Changing a helical minibinder against a RAMA domain

A tryptophan, with its broad ring and hydrogen-bonding nitrogen, stood out among the strands and loops of this site on a RAMA domain-containing protein from Streptomyces. The binder was a two-helix minibinder of 74 residues. Every structure and outcome here was computed, and no binding was measured.

Target sequence: MTTGPETVEFDETQIGRGLKPVAQHGRVVVANGVVELYGDGGEPVDRAPAGAVVAKPMAVTFGQNLALTMNGTRWNVSPGWGRHVGRPSAMWAMFGIRRQVKALHAAIEAHAGRTPAG

Starting binder sequence: MKFSLKELKIIRFALSFSYLDLKRIVDANWKLAKTDKKVKKLMDKYEEDIEVIGELFEKVKKEIKKKEKKLKNQ

Co-folded model of the target and the binder:
Amino acid sequence: MTTGPETVEFDETQIGRGLKPVAQHGRVVVANGVVELYGDGGEPVDRAPAGAVVAKPMAVTFGQNLALTMNGTRWNVSPGWGRHVGRPSAMWAMFGIRRQVKALHAAIEAHAGRTPAG
Amino acid sequence: MKFSLKELKIIRFALSFSYLDLKRIVDANWKLAKTDKKVKKLMDKYEEDIEVIGELFEKVKKEIKKKEKKLKNQ
Repeated sequence: MTTGPETVEFDETQIGRGLKPVAQHGRVVVANGVVELYGDGGEPVDRAPAGAVVAKPMAVTFGQNLALTMNGTRWNVSPGWGRHVGRPSAMWAMFGIRRQVKALHAAIEAHAGRTPAG
Repeated sequence: MKFSLKELKIIRFALSFSYLDLKRIVDANWKLAKTDKKVKKLMDKYEEDIEVIGELFEKVKKEIKKKEKKLKNQ
């Protein structure tokens, strides 16, 4: 019997509805097969079953944003981005954000049952 | 004007940097734009520019794939 997918949380998440910012220090939670987005004040922004979420890294941002389509809305999310708002970009910050995007993407795919280790 | 495959890859890279720089500016001024009309107007313009840059990025990406396919088929 395989173990179910792990709960993951990502803080300091920039969340936009398309290009319009909604949160700069939000949170994304992937737990129990559900993807949940929370704003700066901890308020719910959106949630959907992971199986109903289309997640794609955004090439134009060097993979620093993950595009999440859920409930008819395209959300652009960037875990960890909030730590760098208002600062010049740094190469190691970019790598850290990219790592978190990859982890978020993998978590969504695992909770959706779209990864082989599932 | 025609660009080589190498030039297109450099342009794609430059478009990504421009996208990210403008996004950082918009994100940094998001709060101020709520209360300052001049800042909001400028951020709205940058958001429009970001959208155009994204469209150009996709066009360049498609052209790169097209040239790579032609080279593979030769």

Each design was compared with the template, the best design so far. Changes always refer to binder residues.

The first design made T35I+E47M, one change in each helix, on a starting binder with no reliable pose from which to read contacts. It likely ranked above the start and became the template. I35 made no steady contact, while M47 grazed target L19, K20 and P21. Methionine may suit this largely nonpolar patch better than glutamate, though neither change was isolated.

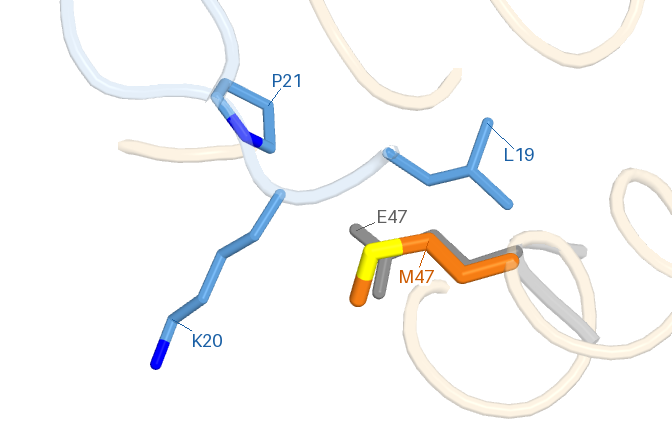
E47M beside target L19, K20 and P21, with the old side chain gray, the new one orange and target residues blue. These views use one predicted model apiece and draw its polar contacts as dashes; only those that persist from model to model count as bonds in the text.

F13E+D27E+M47F altered that methionine, along with F13, which lay against target F62, and D27, which touched target Q14 and Q24 and hydrogen-bonded to W81. The predicted effect on binding was unfavorable. No reliable pose emerged; placing a charge beside the target's phenylalanine was one possible cost.

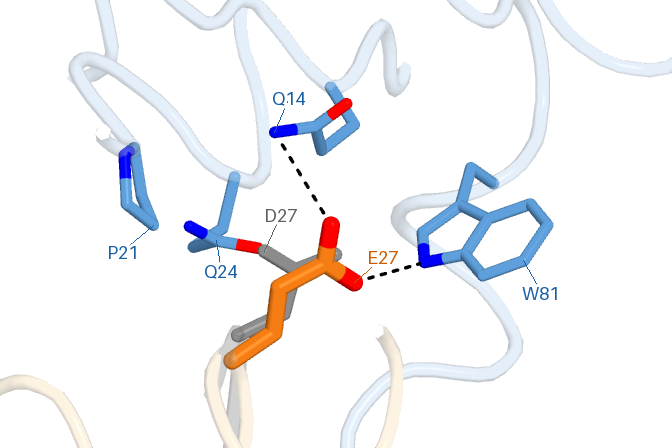
D27E with target Q14, P21, Q24 and W81.

In V26L+A28H+F57E, the old valine rested on target P21, the alanine brushed V85 and G86, and the phenylalanine covered A59 and V60. Affinity probably sank far below the template's. The binder could not be placed with confidence, perhaps because glutamate replaced a ring on a nonpolar surface.

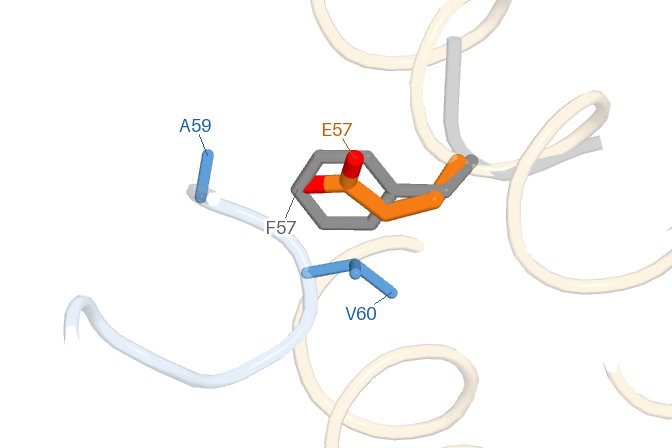
F57E with target A59 and V60.

F13Q+L20F+I50L changed the contact with target F62, a leucine nestled against target T61, F62 and W81, and an isoleucine on target L19. Predicted affinity fell steeply. The pose became uncertain, and a rigid ring may have been too bulky for the leucine's space.

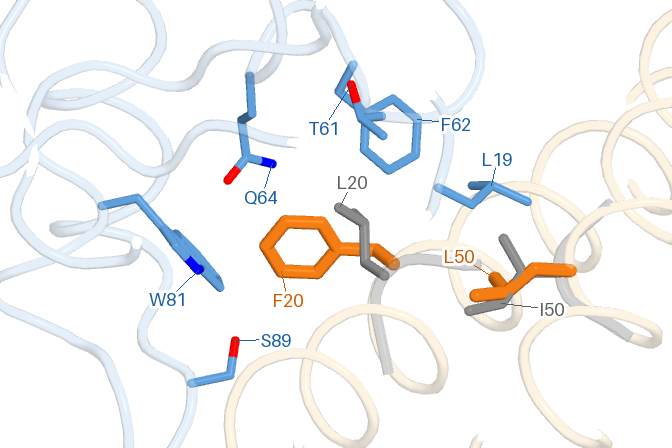
L20F and I50L with target L19, T61, F62 and W81.

F13Q+L20Y+W30Y revisited two of those positions and replaced a tryptophan lying over target P21, V22 and Q24. This design likely ranked far below the template, with no dependable pose. A ring at binder position 20 was again suspect, but both such designs also carried F13Q.

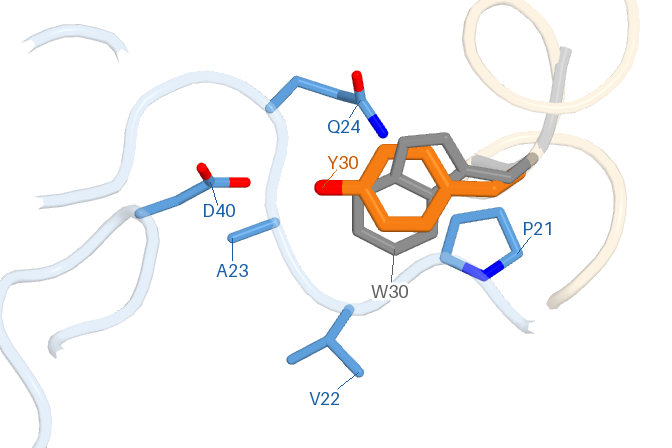
W30Y with target P21, V22 and Q24.

Before Y19E+E51M+F57Y, the tyrosine packed against target V60 and T61, the glutamate skimmed L19, and the phenylalanine covered A59 and V60. The computed effect on binding was strongly unfavorable. No clear pose remained, possibly because both residues on target V60 had become more polar.

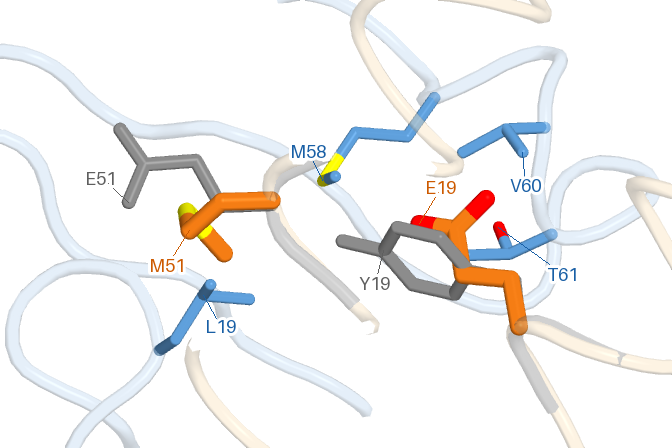
Y19E and E51M, laid onto the earlier design's pose, with target L19, V60 and T61.

F13Q+F17Y+R24I+E51D replaced two rings on target F62, an arginine just reaching target R87 and S89, and the glutamate near target L19. Affinity probably dropped below the template's. With four changes and no trustworthy pose, the cause stayed open.

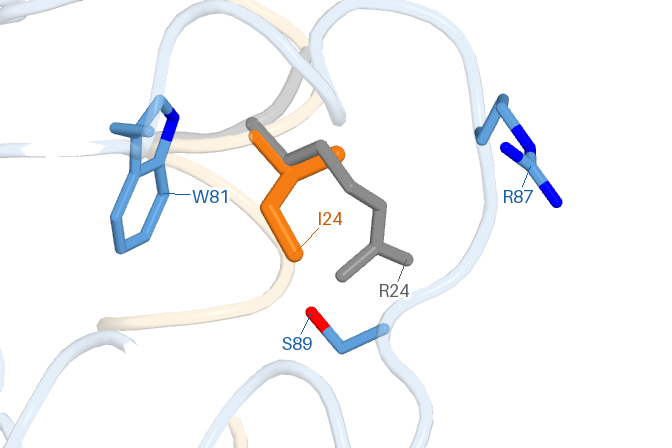
R24I with target W81, R87 and S89.

S16Y+D27T+K61W involved a serine that touched target F62 and hydrogen-bonded to the V60 backbone, the aspartate bonded to target W81, and a lysine grazing target A59. Modelled affinity fell sharply, and the pose was unresolved. A serine so close to the target backbone may have left little room for tyrosine.

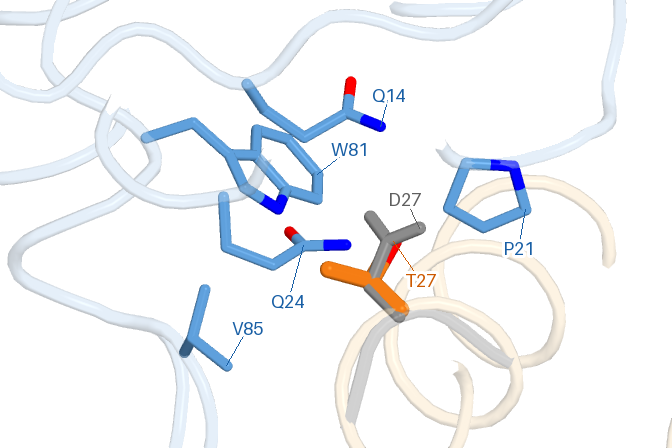
D27T, laid onto the earlier design's pose, with target Q14, Q24 and W81.

F13L+Y19S+M47E removed the rings on target F62 and on V60 and T61, and restored the original glutamate near target L19. The binder likely ranked far below the template. It had no reliable pose, plausibly because all three changes gave up nonpolar surface.

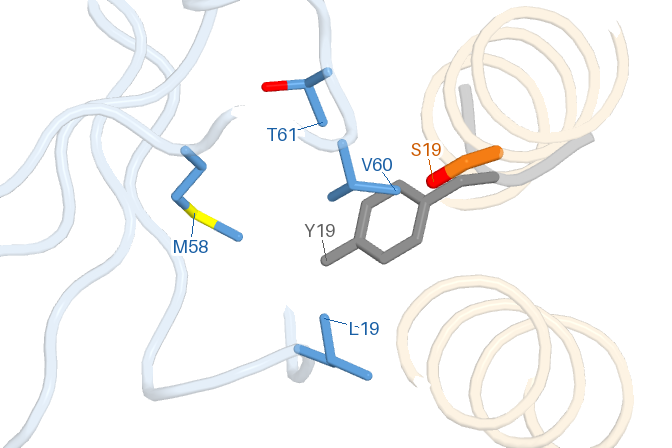
Y19S with target V60 and T61.

F13Y+F17Y+F57R added hydroxyls to both rings on target F62 and exchanged the ring on target A59 and V60 for arginine. The binding prediction was unfavorable. No convincing pose appeared, and arginine's charge may have suited those small nonpolar residues poorly.

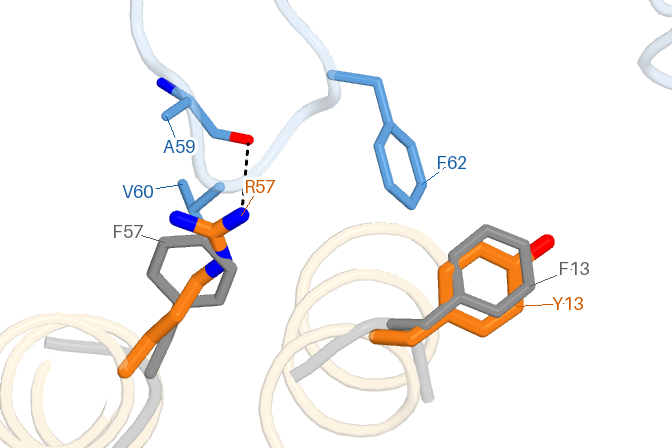
F57R and F13Y with target A59, V60 and F62.

S16H+Y19H+W30Y changed the serine and tyrosine beside target V60 and the tryptophan over target P21, V22 and Q24. Affinity probably sank far below the template's, and the placement was uncertain. Histidine might have crowded position 16 or offered too little nonpolar surface at 19.

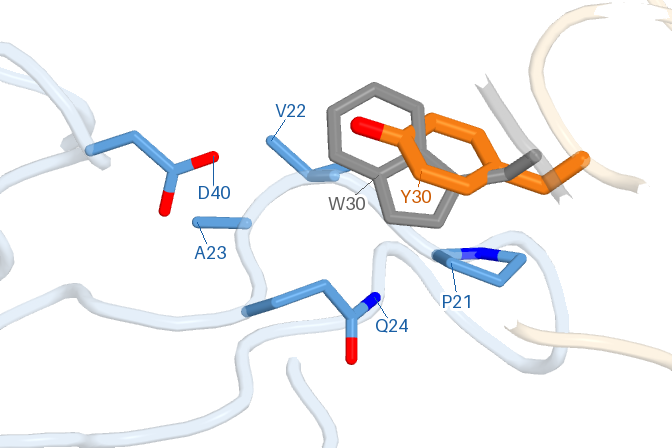
W30Y with target P21, V22 and Q24.

F13Y+R24K made conservative swaps at a ring on target F62 and the arginine near target R87 and S89. Predicted affinity held steady, and the template was kept. Y13 still lay on target F62, while K24 packed against W81 and hydrogen-bonded to S89. Keeping the ring and the long basic side chain apparently preserved the fit.

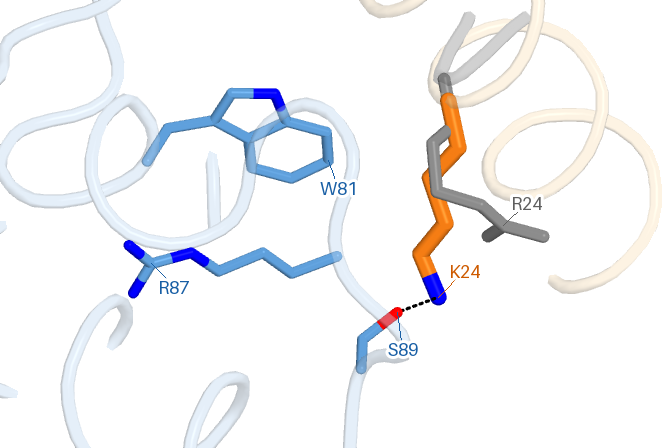
R24K with target W81, R87 and S89.

F17D+D27N+E51P altered the other ring on target F62, the aspartate bonded to target W81, and the glutamate near target L19. This design likely ranked far below the template and lacked a credible pose. Proline may have disrupted the second helix, and aspartate was a poor chemical match for the target's ring.

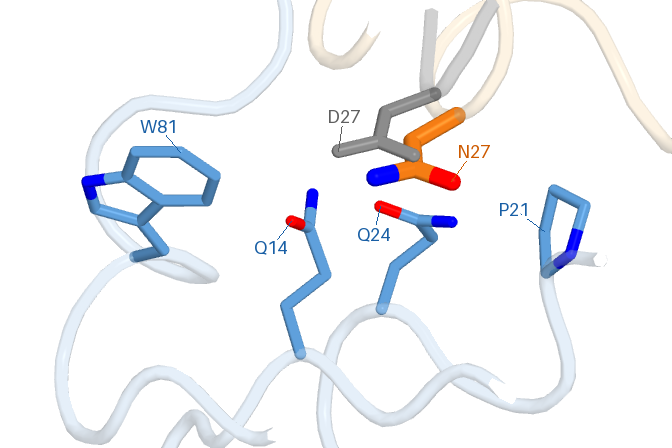
D27N with target Q14, Q24 and W81.

In K23Q+D27Y+W30F, the old lysine hydrogen-bonded to target Q14 and lay against W81, the aspartate touched Q14, Q24 and W81, and the tryptophan covered P21, V22 and Q24. The predicted effect on binding was strongly favorable, and this became the template.

Q23 hydrogen-bonded to target N65. Y27 packed against target Q14, I15 and P21, hydrogen-bonded to the G16 backbone, and used its own backbone to bond to Q24. F30 covered target P21 through Q24, while binder K31 gained a hydrogen bond to target Q24 and a salt bridge with D40. Tyrosine plausibly supplied reach and packing that glutamate, threonine and asparagine could not, although the three changes shared the credit.

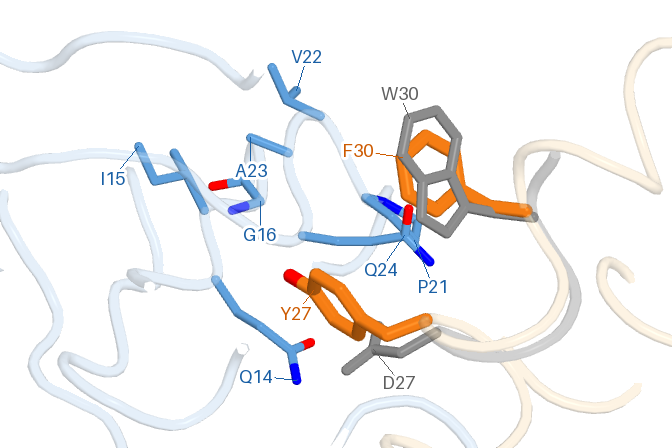
D27Y and W30F with target Q14, I15, G16, P21 and Q24.

F13Y+V26R changed a ring on target F62 and the valine on target P21. Affinity probably fell far below the new template's. Y13 kept its contact, and R26 touched target P21 and hydrogen-bonded to the L19 backbone. Binder Y27 and M47 gained packing, but F17 and L20 lost target F62, and Q23 lost target N65. Because F13Y had been tolerated alongside R24K, the long arginine was the likelier cause, perhaps by shifting the helix.

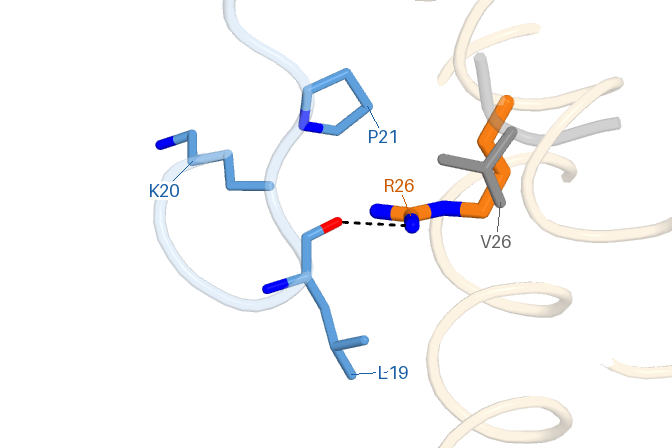
V26R with target L19, K20 and P21.

S16G+F30E+I50M+G54E replaced the serine bonded to target V60, the ring over target P21 through Q24, the isoleucine on target L19, and a glycine with no steady contact. Predicted affinity rose, making this the template.

G16 only brushed target V60 and F62. E30 touched target P21 and hydrogen-bonded to Q24, M50 stayed on L19, and E54 reached V60. Binder R24 gained packing on target P88 and a bond to the R87 backbone, and Y27 packed against target Q24. Meanwhile, binder F13 and F17 loosened from target F62, and K31 lost its bond to target Q24. The new contacts apparently outweighed these losses, but no single change could be credited.

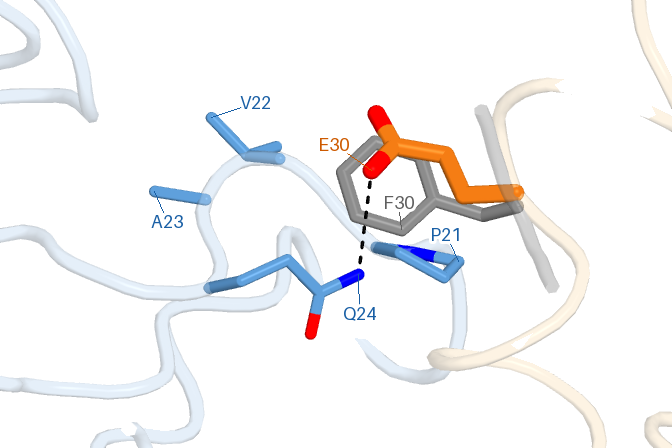
F30E with target P21, V22, A23 and Q24.

F13S+M50T+F57M changed a ring now only grazing target F62, the methionine on target L19, and the ring on target A59 and V60. The binder likely ranked far below the template. Its pose was no longer dependable, possibly because both nonpolar contacts on the second helix had been reduced together.

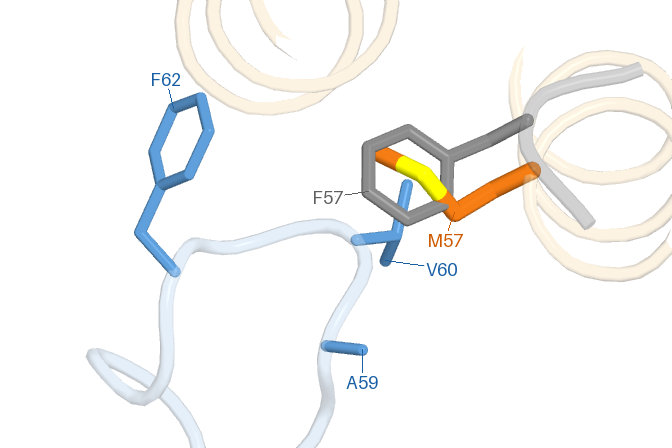
F57M with target A59, V60 and F62.

Y27S+E54L replaced the tyrosine spanning target Q14, I15, G16, P21 and Q24, and the glutamate on target V60. The computed effect on binding was strongly unfavorable. L54 still packed on target V60, but S27 made only glancing contacts, without the hydrogen bonds. Binder R24 lost target P88, and new packing by F13, L20 and Q23 did not compensate. Losing the tyrosine was the likelier explanation.

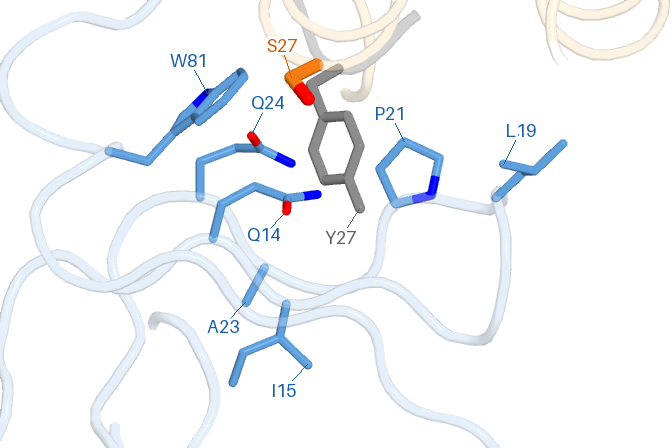
Y27S with target Q14, I15, P21, Q24 and W81.

The best design carried S16G+K23Q+D27Y+W30E+T35I+E47M+I50M+G54E. It had a confidently modelled interface and was predicted to bind far better than the start.

Final binder sequence: MKFSLKELKIIRFALGFSYLDLQRIVYANEKLAKIDKKVKKLMDKYMEDMEVIEELFEKVKKEIKKKEKKLKNQ

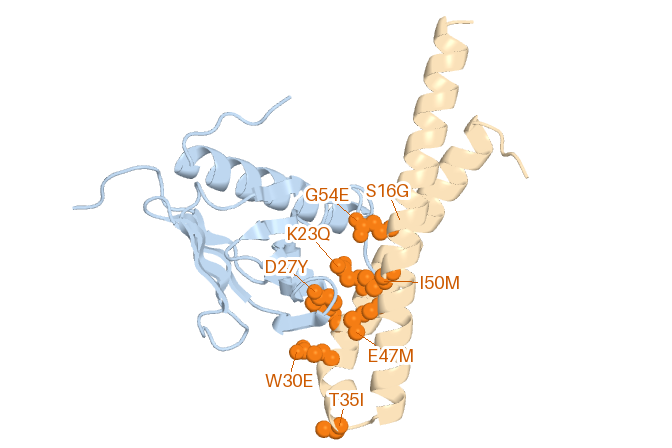
The final complex, with the target pale blue, the binder pale orange and side chains that differ from the start as orange spheres.

The predictions favored a tyrosine at binder position 27, packing on target Q14, I15 and P21 and bonding to the G16 backbone. Around it, they favored compact V26 on target P21, Q23 bonding to target N65, and a long basic residue at 24 beside target W81. Position 30 accepted phenylalanine or glutamate. Elsewhere the preference was largely for nonpolar packing: binder Y19, L20 and F57 on the target's A59 to F62 loop, and M47 and M50 on target L19, with E51 and E54 adding contact.

The predictions argued against small polar residues at binder position 27, larger residues at 16, 20 or 26, proline in the second helix, and replacing Y19 or F57. Since changes always came in groups, these preferences remained inferences about each position.